# Point mutations in a minibinder against a Flavobacteriaceae histidine kinase

The target is a histidine kinase from Flavobacteriaceae, possibly just one domain of it.

Target sequence: MEKSKIKPEQEKKVELLYAESQNWKSSLYLVIDEVTFIDNLLNSYVFEPNTPNLFERLQKYQAQIKKNKERKNIVLDSIDKHQKDLGGMLECTDYACDLGYYQKHEAIKAEVVGFLENFQLLKSEIFNYAGGILKKRKP

Starting minibinder: SSKREELFKLFKEELAAIRAEFRKARKEAKNLEEVSALYVQKLKRLFSMEKQLMGEGLEEFEKLIEEALKEVQ

A model of the two together, with the target as the first chain:
Amino acid sequence: MEKSKIKPEQEKKVELLYAESQNWKSSLYLVIDEVTFIDNLLNSYVFEPNTPNLFERLQKYQAQIKKNKERKNIVLDSIDKHQKDLGGMLECTDYACDLGYYQKHEAIKAEVVGFLENFQLLKSEIFNYAGGILKKRKP
Amino acid sequence: SSKREELFKLFKEELAAIRAEFRKARKEAKNLEEVSALYVQKLKRLFSMEKQLMGEGLEEFEKLIEEALKEVQ
């Protein structure tokens, strides 16, 4: 009893934070596929060349998608580092120690949520633009 | 038109890539349930994107998605 012992309640806390962080990674893995498809779409021949401002709009979206791909990797790295550090929470003996892990978890959650919300807005903008062009070519 | 056919081809190519990725991940999986759940979500997202871009889901593409879902079982 005098050596460090892992309490069942600490195991449950770590499992809950790890499970939530795994859900974040799953959401980001879906973004990888969506980015790949959007890149293929933006570089395809599906758009009429005489569409007003087409080249400028496509360049803008391509740049924004590239930036989002880079940001996704940064957020994934933050999650991975957090997951590797979570084992230390098993050794917490007071609430001040626990609080440090909860605060880090919430900071990374904010990064994830903010990224996903921004990406969803970009995706919706791109799809509304592309869909509008494709539908209107049949007057 | 040929542009809508090109778009549909892009969706079929992406579907094939998702299926190939799943087959590889399944063979290497430490957690088959997690790999399968991600695959199902990718298929659902792909179908949703097709509906959004083409204005409505194509019955032909819906059948392709249903076939791909059978790989889970």

All structures and binding outcomes here are computed predictions, and none has been checked by experiment.

## 1. Leu7→Val

Leu7, in helix 1 of the binder, only grazes the target's Leu41, Val46 and Leu134. With valine in its place, predicted binding is much stronger, and this mutant becomes the baseline.

Val7 rests against target Leu134. Nearby, binder Ser2 gains hydrogen bonding to target Tyr45, including through its backbone, and binder Lys3 packs against the same tyrosine. The shorter, branched side chain probably lets the start of the helix settle into a better fit.

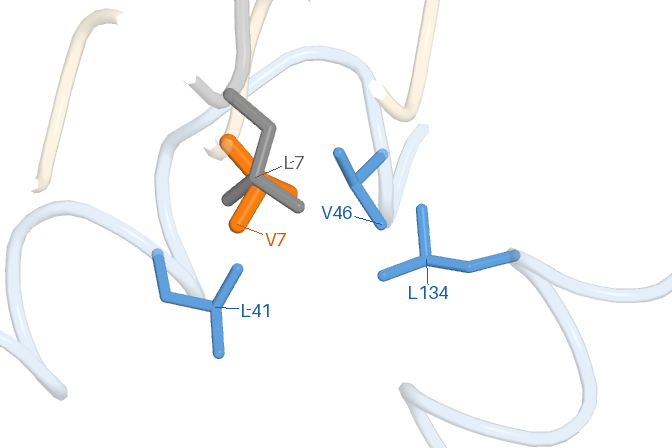
Leu7→Val, with the old side chain in gray, the new one in orange, and target Leu41, Val46 and Leu134 in blue. These views use one predicted model apiece and draw its polar contacts as dashes; the text counts only contacts that most of the models share.

## 2. Glu6→Val

Binder Glu6, in helix 1, lies against a target loop at Ser44, Tyr45 and Val46. Changing it to valine leaves computed binding about level, and the baseline keeps glutamate.

Val6 still meets target Tyr45 and Val46 but no longer reaches Ser44. Neither that contact nor the negative charge appears essential.

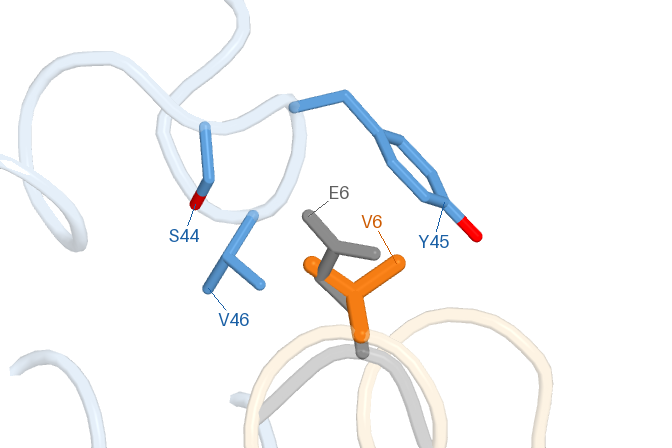
Glu6→Val beside target Ser44, Tyr45 and Val46.

## 3. Lys3→Arg

Near the binder's N-terminus, Lys3 touches target Tyr45 and Val46. The arginine mutant ranks lower than the baseline and is set aside.

Arg3 forms a salt bridge with target Glu48, hydrogen-bonds to the backbone of Val46 and packs against Val46 and Phe47. Binder Val7 also reaches target Val46. However, binder Ser2 loses its hydrogen bonds to target Tyr45, and binder Arg4 leaves target Leu134. These losses may outweigh the new charge pairing.

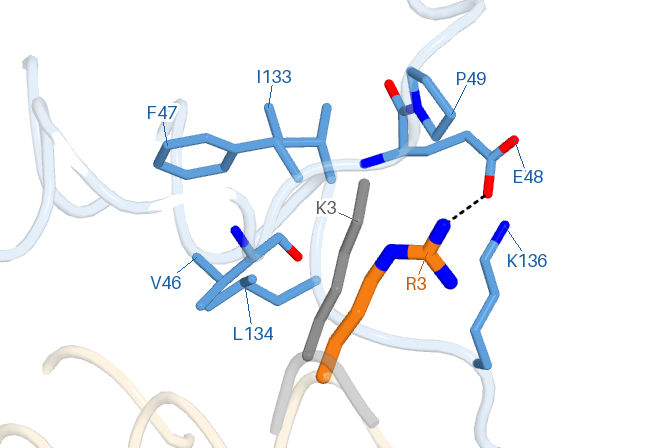
Lys3→Arg with nearby target residues, including Val46, Phe47, Glu48 and Leu134.

## 4. Leu10→Tyr

Leu10, in binder helix 1, sits among the target's Phe37, Asn40 and Leu41. The modelled interaction gets much weaker with tyrosine, so leucine stays.

Tyr10 touches target Leu41 and Ser44, giving up Phe37 and Asn40. Binder Val7 picks up target Phe47 and binder Leu46 meets target Phe37, but the binder's Ser2 and Lys3 lose their hold on target Tyr45. The long, rigid ring probably cannot occupy the space that leucine fills, and the disturbance seems to spread to the start of the helix.

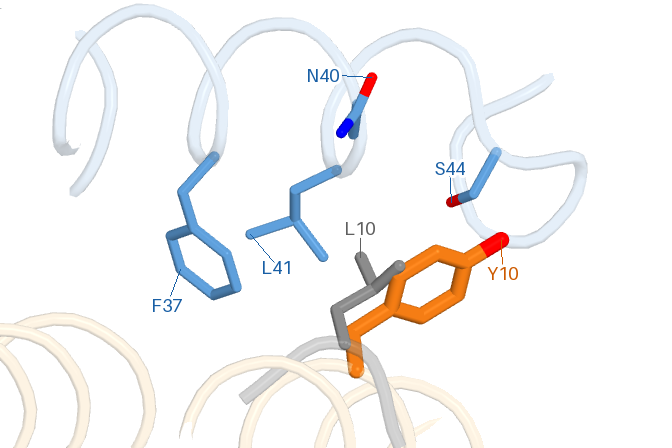
Leu10→Tyr among target Phe37, Asn40, Leu41 and Ser44.

## 5. Lys42→Pro

In binder helix 2, Lys42 lies against target Leu30 and Asp33 and makes a salt bridge with the aspartate. Computed binding goes down sharply with proline, and the mutation is dropped.

The mutant cannot be placed reliably on the target, so there are no new contacts to read. Proline lacks both the positive charge and the backbone NH used in helical hydrogen bonding, so it likely distorts the helix as well as removing the salt bridge.

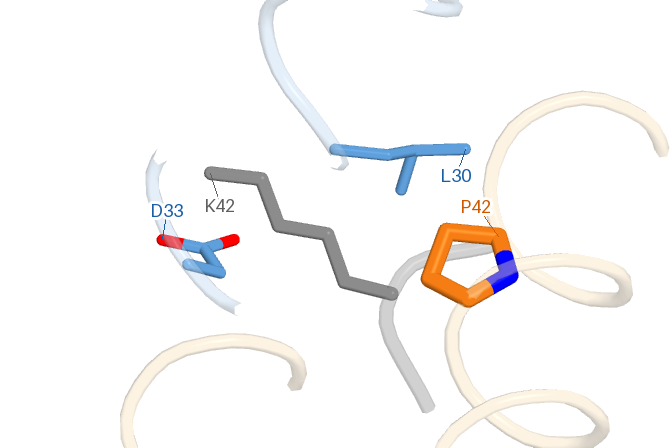
Lys42→Pro with target Leu30 and Asp33.

## 6. Gln52→Met

Binder Gln52, further along helix 2, leans on target Phe127. Methionine here ranks far lower, leaving the baseline unchanged.

Met52 still contacts that ring, so the local packing does not explain the drop. The differences appear in helix 1, where binder Val7 gains target Val46 while binder Ser2 and Lys3 lose their contacts with target Tyr45. An indirect effect on how the binder sits is possible.

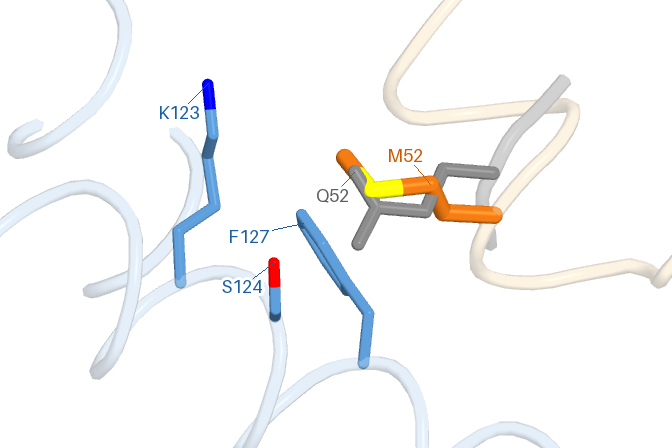
Gln52→Met near target Lys123, Ser124 and Phe127.

## 7. Glu14→Gln

Glu14, in binder helix 1, touches target Phe37 and holds its negative charge close to target Asp33. Predicted binding is stronger with glutamine. This mutant becomes the baseline, carrying both Val7 and Gln14.

Gln14 gives up the packing against target Phe37 and hydrogen-bonds to the backbone of Asp33. The likely benefit is that an amide of almost the same size removes the repulsion and can donate a hydrogen bond, which a charged carboxylate cannot.

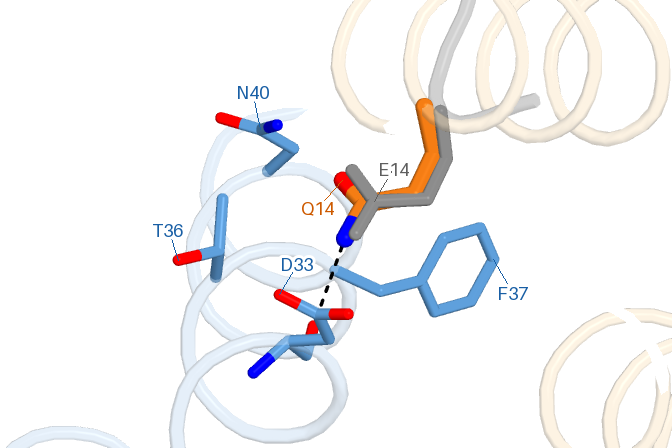
Glu14→Gln with target Asp33, Thr36, Phe37 and Asn40.

## 8. Arg4→Lys

Binder Arg4, early in helix 1, rests on target Leu134. With lysine the modelled interaction is essentially unchanged, and arginine is retained.

Lys4 touches the same leucine. Both side chains have a long aliphatic stem, which probably serves this nonpolar contact equally well.

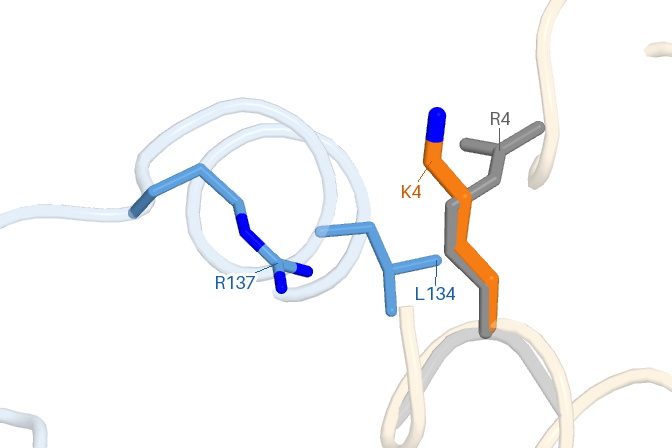
Arg4→Lys beside target Leu134 and Arg137.

## 9. Arg4→Gln

This mutation removes the positive charge from binder Arg4, where it meets target Leu134. The mutant ranks about level with the baseline and is not carried forward.

Gln4 also keeps the leucine contact. Since arginine, lysine and glutamine fare alike, charge seems to matter little at this position.

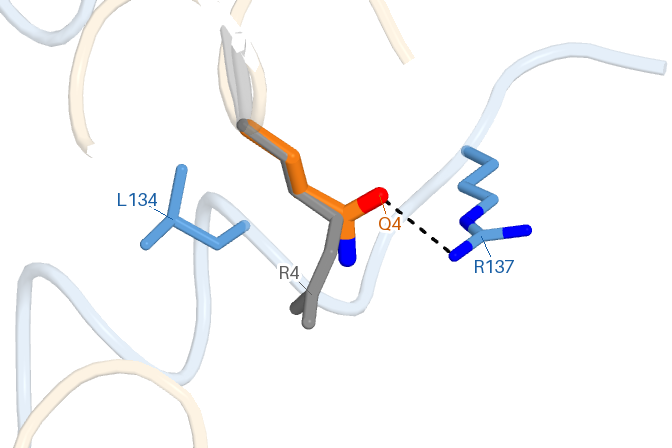
Arg4→Gln beside target Leu134 and Arg137.

## 10. Met49→Phe

From binder helix 2, Met49 reaches the target's Glu34, Phe37 and Phe127. Predicted binding is weaker with phenylalanine, so methionine remains.

Phe49 keeps target Glu34 and Phe127 but exchanges Phe37 for Lys123. A flexible methionine can plausibly bend to meet both target rings, whereas a rigid aromatic side chain has fewer ways to fit.

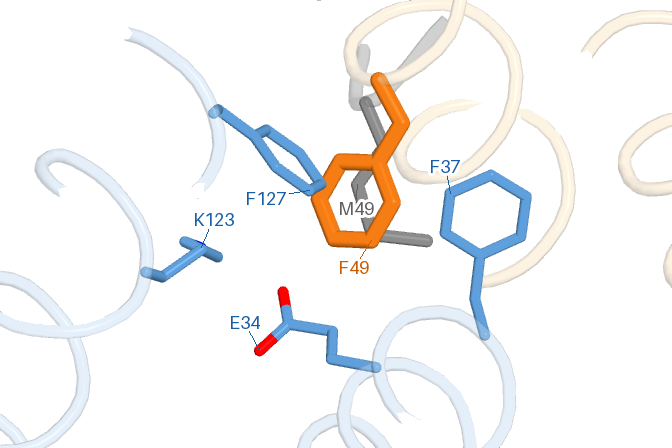
Met49→Phe among target Glu34, Phe37, Lys123 and Phe127.

## 11. Leu53→Ala

Binder Leu53, in helix 2, covers a hydrophobic patch formed by target Phe37, Leu41, Phe127, Ala130 and Leu134. Computed binding goes down with alanine, and the baseline keeps leucine.

Ala53 reaches only target Phe127. A methyl group probably leaves too much of the patch uncovered, and a new hydrogen bond from binder Lys3 to the backbone of target Val46 does not appear to compensate.

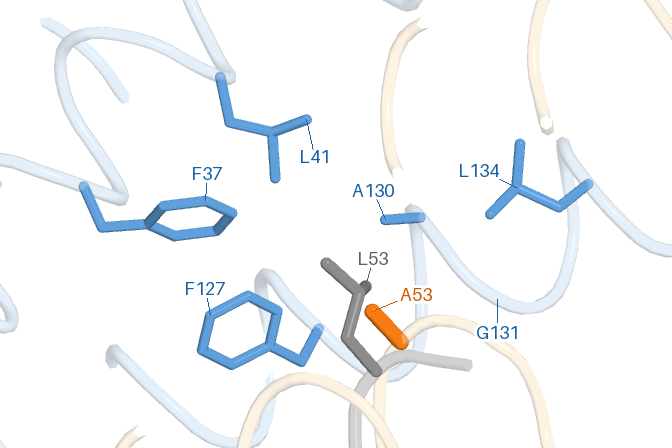
Leu53→Ala with target Phe37, Leu41, Phe127, Ala130, Gly131 and Leu134.

## 12. Leu10→Ser

Serine replaces binder Leu10, which nestles against target Phe37, Asn40 and Leu41. The mutant ranks far lower and is discarded.

Ser10 makes only glancing contact with target Phe37, although binder Lys3 gains a hydrogen bond to the backbone of target Val46. A small polar group likely leaves this mostly nonpolar site underfilled. Taken with the tyrosine mutant, this suggests that the site favors leucine's size and shape as well as its hydrophobicity.

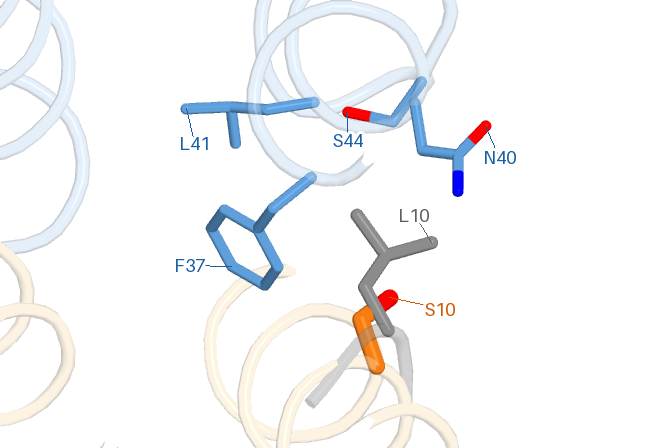
Leu10→Ser among target Phe37, Asn40, Leu41 and Ser44.

## 13. Phe11→Met

In binder helix 1, the ring of Phe11 meets that of target Phe37. Methionine makes the modelled interaction much weaker, and phenylalanine stays.

Met11 still touches the target ring, but binder Leu10 loses target Phe37, and binder Arg45 stops packing against target Glu34. Because these losses span both binder helices, Phe11 may help position the surrounding interface in a way that a flexible chain cannot.

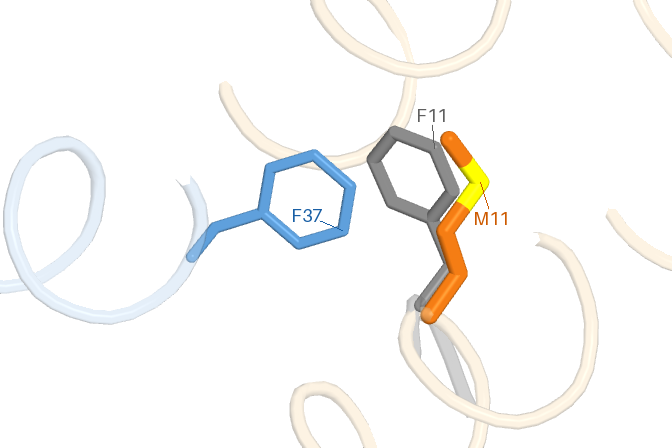
Phe11→Met next to target Phe37.

## 14. Phe11→Tyr

This mutation adds a hydroxyl to binder Phe11, keeping the ring that contacts target Phe37. Predicted binding is much weaker, so the baseline stands.

The binder shifts on the target, and Tyr11 only brushes target Phe37. Packing is also lost between binder Val7 and target Leu134, binder Leu10 and target Phe37, and binder Arg45 and target Glu34. The hydroxyl may lack room or a polar partner. As with methionine, a change in shape here seems to unsettle other contacts.

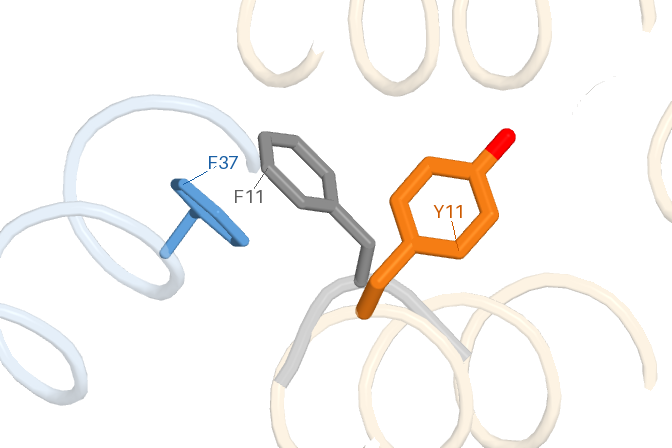
Phe11→Tyr next to target Phe37.

## 15. Gln14→Val

In the baseline, binder Gln14 hydrogen-bonds to the backbone of target Asp33. When it becomes valine, computed binding goes down, and glutamine is kept.

Val14 packs against target Phe37 but has no side-chain donor for the hydrogen bond. Both residues are neutral, so glutamine probably offers more than the absence of charge. Valine's lower preference for helices may also contribute.

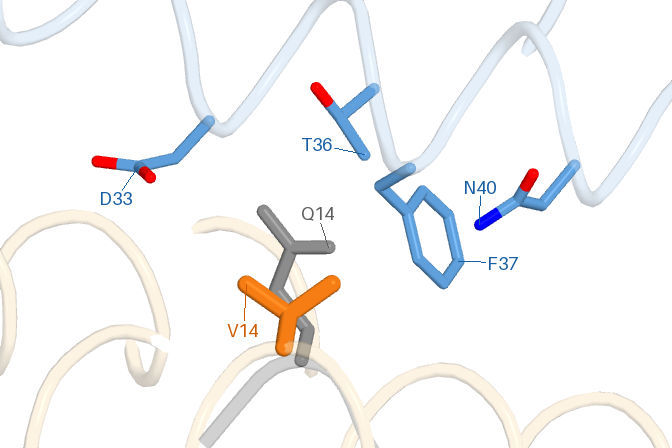
Gln14→Val with target Asp33, Thr36, Phe37 and Asn40.

## 16. Glu6→Phe

Phenylalanine replaces binder Glu6 alongside the target's Ser44, Tyr45 and Val46. Predicted binding holds about steady, and the mutation is not adopted.

Phe6 touches target Ser44 and Tyr45 but not Val46. Elsewhere, binder Lys3 hydrogen-bonds to the backbone of target Val46, and binder Leu38 reaches target Ser26. Acidic, branched and aromatic residues all fare similarly here, perhaps because the position lies at the interface's edge.

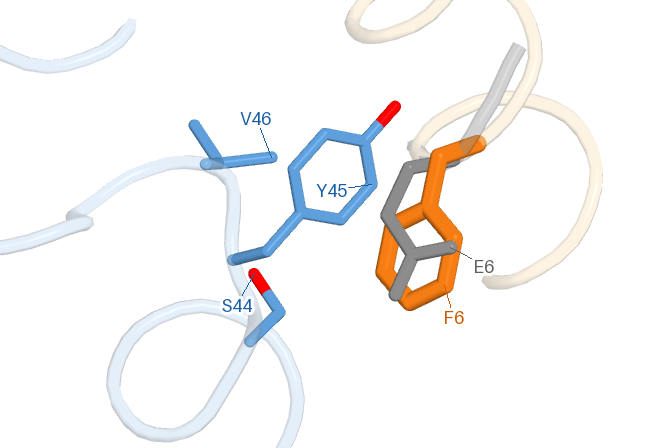
Glu6→Phe beside target Ser44, Tyr45 and Val46.

## 17. Gln14→Asp

Aspartate takes the place of binder Gln14, the hydrogen-bond partner of the target's Asp33 backbone. The modelled interaction gets far weaker, and the baseline retains glutamine.

Asp14 touches target Phe37 and loses the hydrogen bond. It also returns a negative charge to the region facing target Asp33, which might explain a larger drop than with valine, although the contacts show no close approach between the charges.

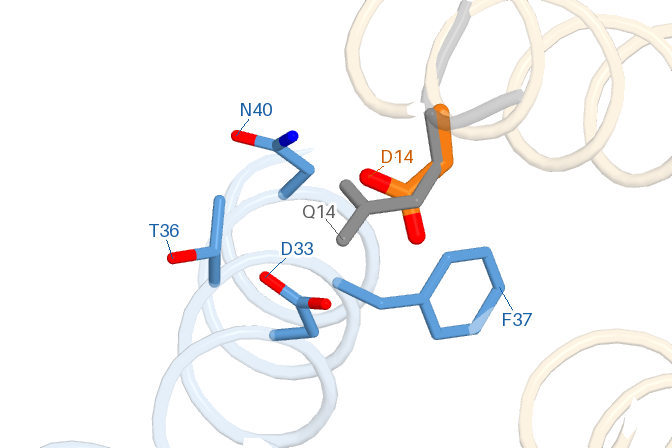
Gln14→Asp with target Asp33, Thr36, Phe37 and Asn40.

## The final design and what the target wants

The best design is mutant 7, which combines Leu7→Val and Glu14→Gln. Its predicted binding is much stronger than that of the starting design, and its interface is modelled with confidence.

Final sequence: SSKREEVFKLFKEQLAAIRAEFRKARKEAKNLEEVSALYVQKLKRLFSMEKQLMGEGLEEFEKLIEEALKEVQ

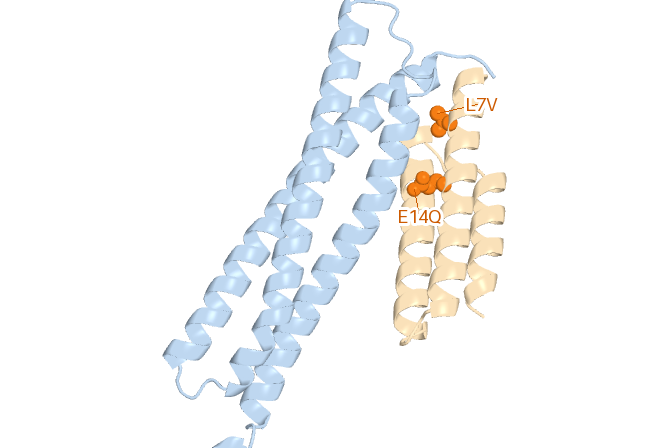
The final complex, with the target in pale blue, the binder in pale orange, and the changed side chains, Val7 and Gln14, as orange spheres.

The predictions favor closely fitted nonpolar side chains over the target's Phe37, Leu41, Phe127 and Leu134. In binder helix 1, that means a compact valine at position 7, leucine at 10 and phenylalanine at 11. In helix 2, it means a flexible methionine at 49 and the bulk of leucine at 53.

Near the target's acidic Asp33 and Glu34, the predictions favor a neutral hydrogen-bond donor at binder position 14, where glutamine ranks above glutamate, valine and aspartate. Binder Lys42 and Arg45 supply salt bridges to these acids, though no mutant isolates the value of either charge. At the target loop, the favored arrangement keeps binder Ser2 hydrogen-bonded to target Tyr45, with binder Lys3 packed alongside. Binder positions 4 and 6 tolerate the replacements tried.

The binder changes that the predictions disfavor are tyrosine or serine at 10, methionine or tyrosine at 11, an acid or valine at 14, proline at 42, phenylalanine at 49 and alanine at 53. They also disfavor arginine at 3 and methionine at 52, both of which look reasonable locally but come with the loss of contacts to target Tyr45.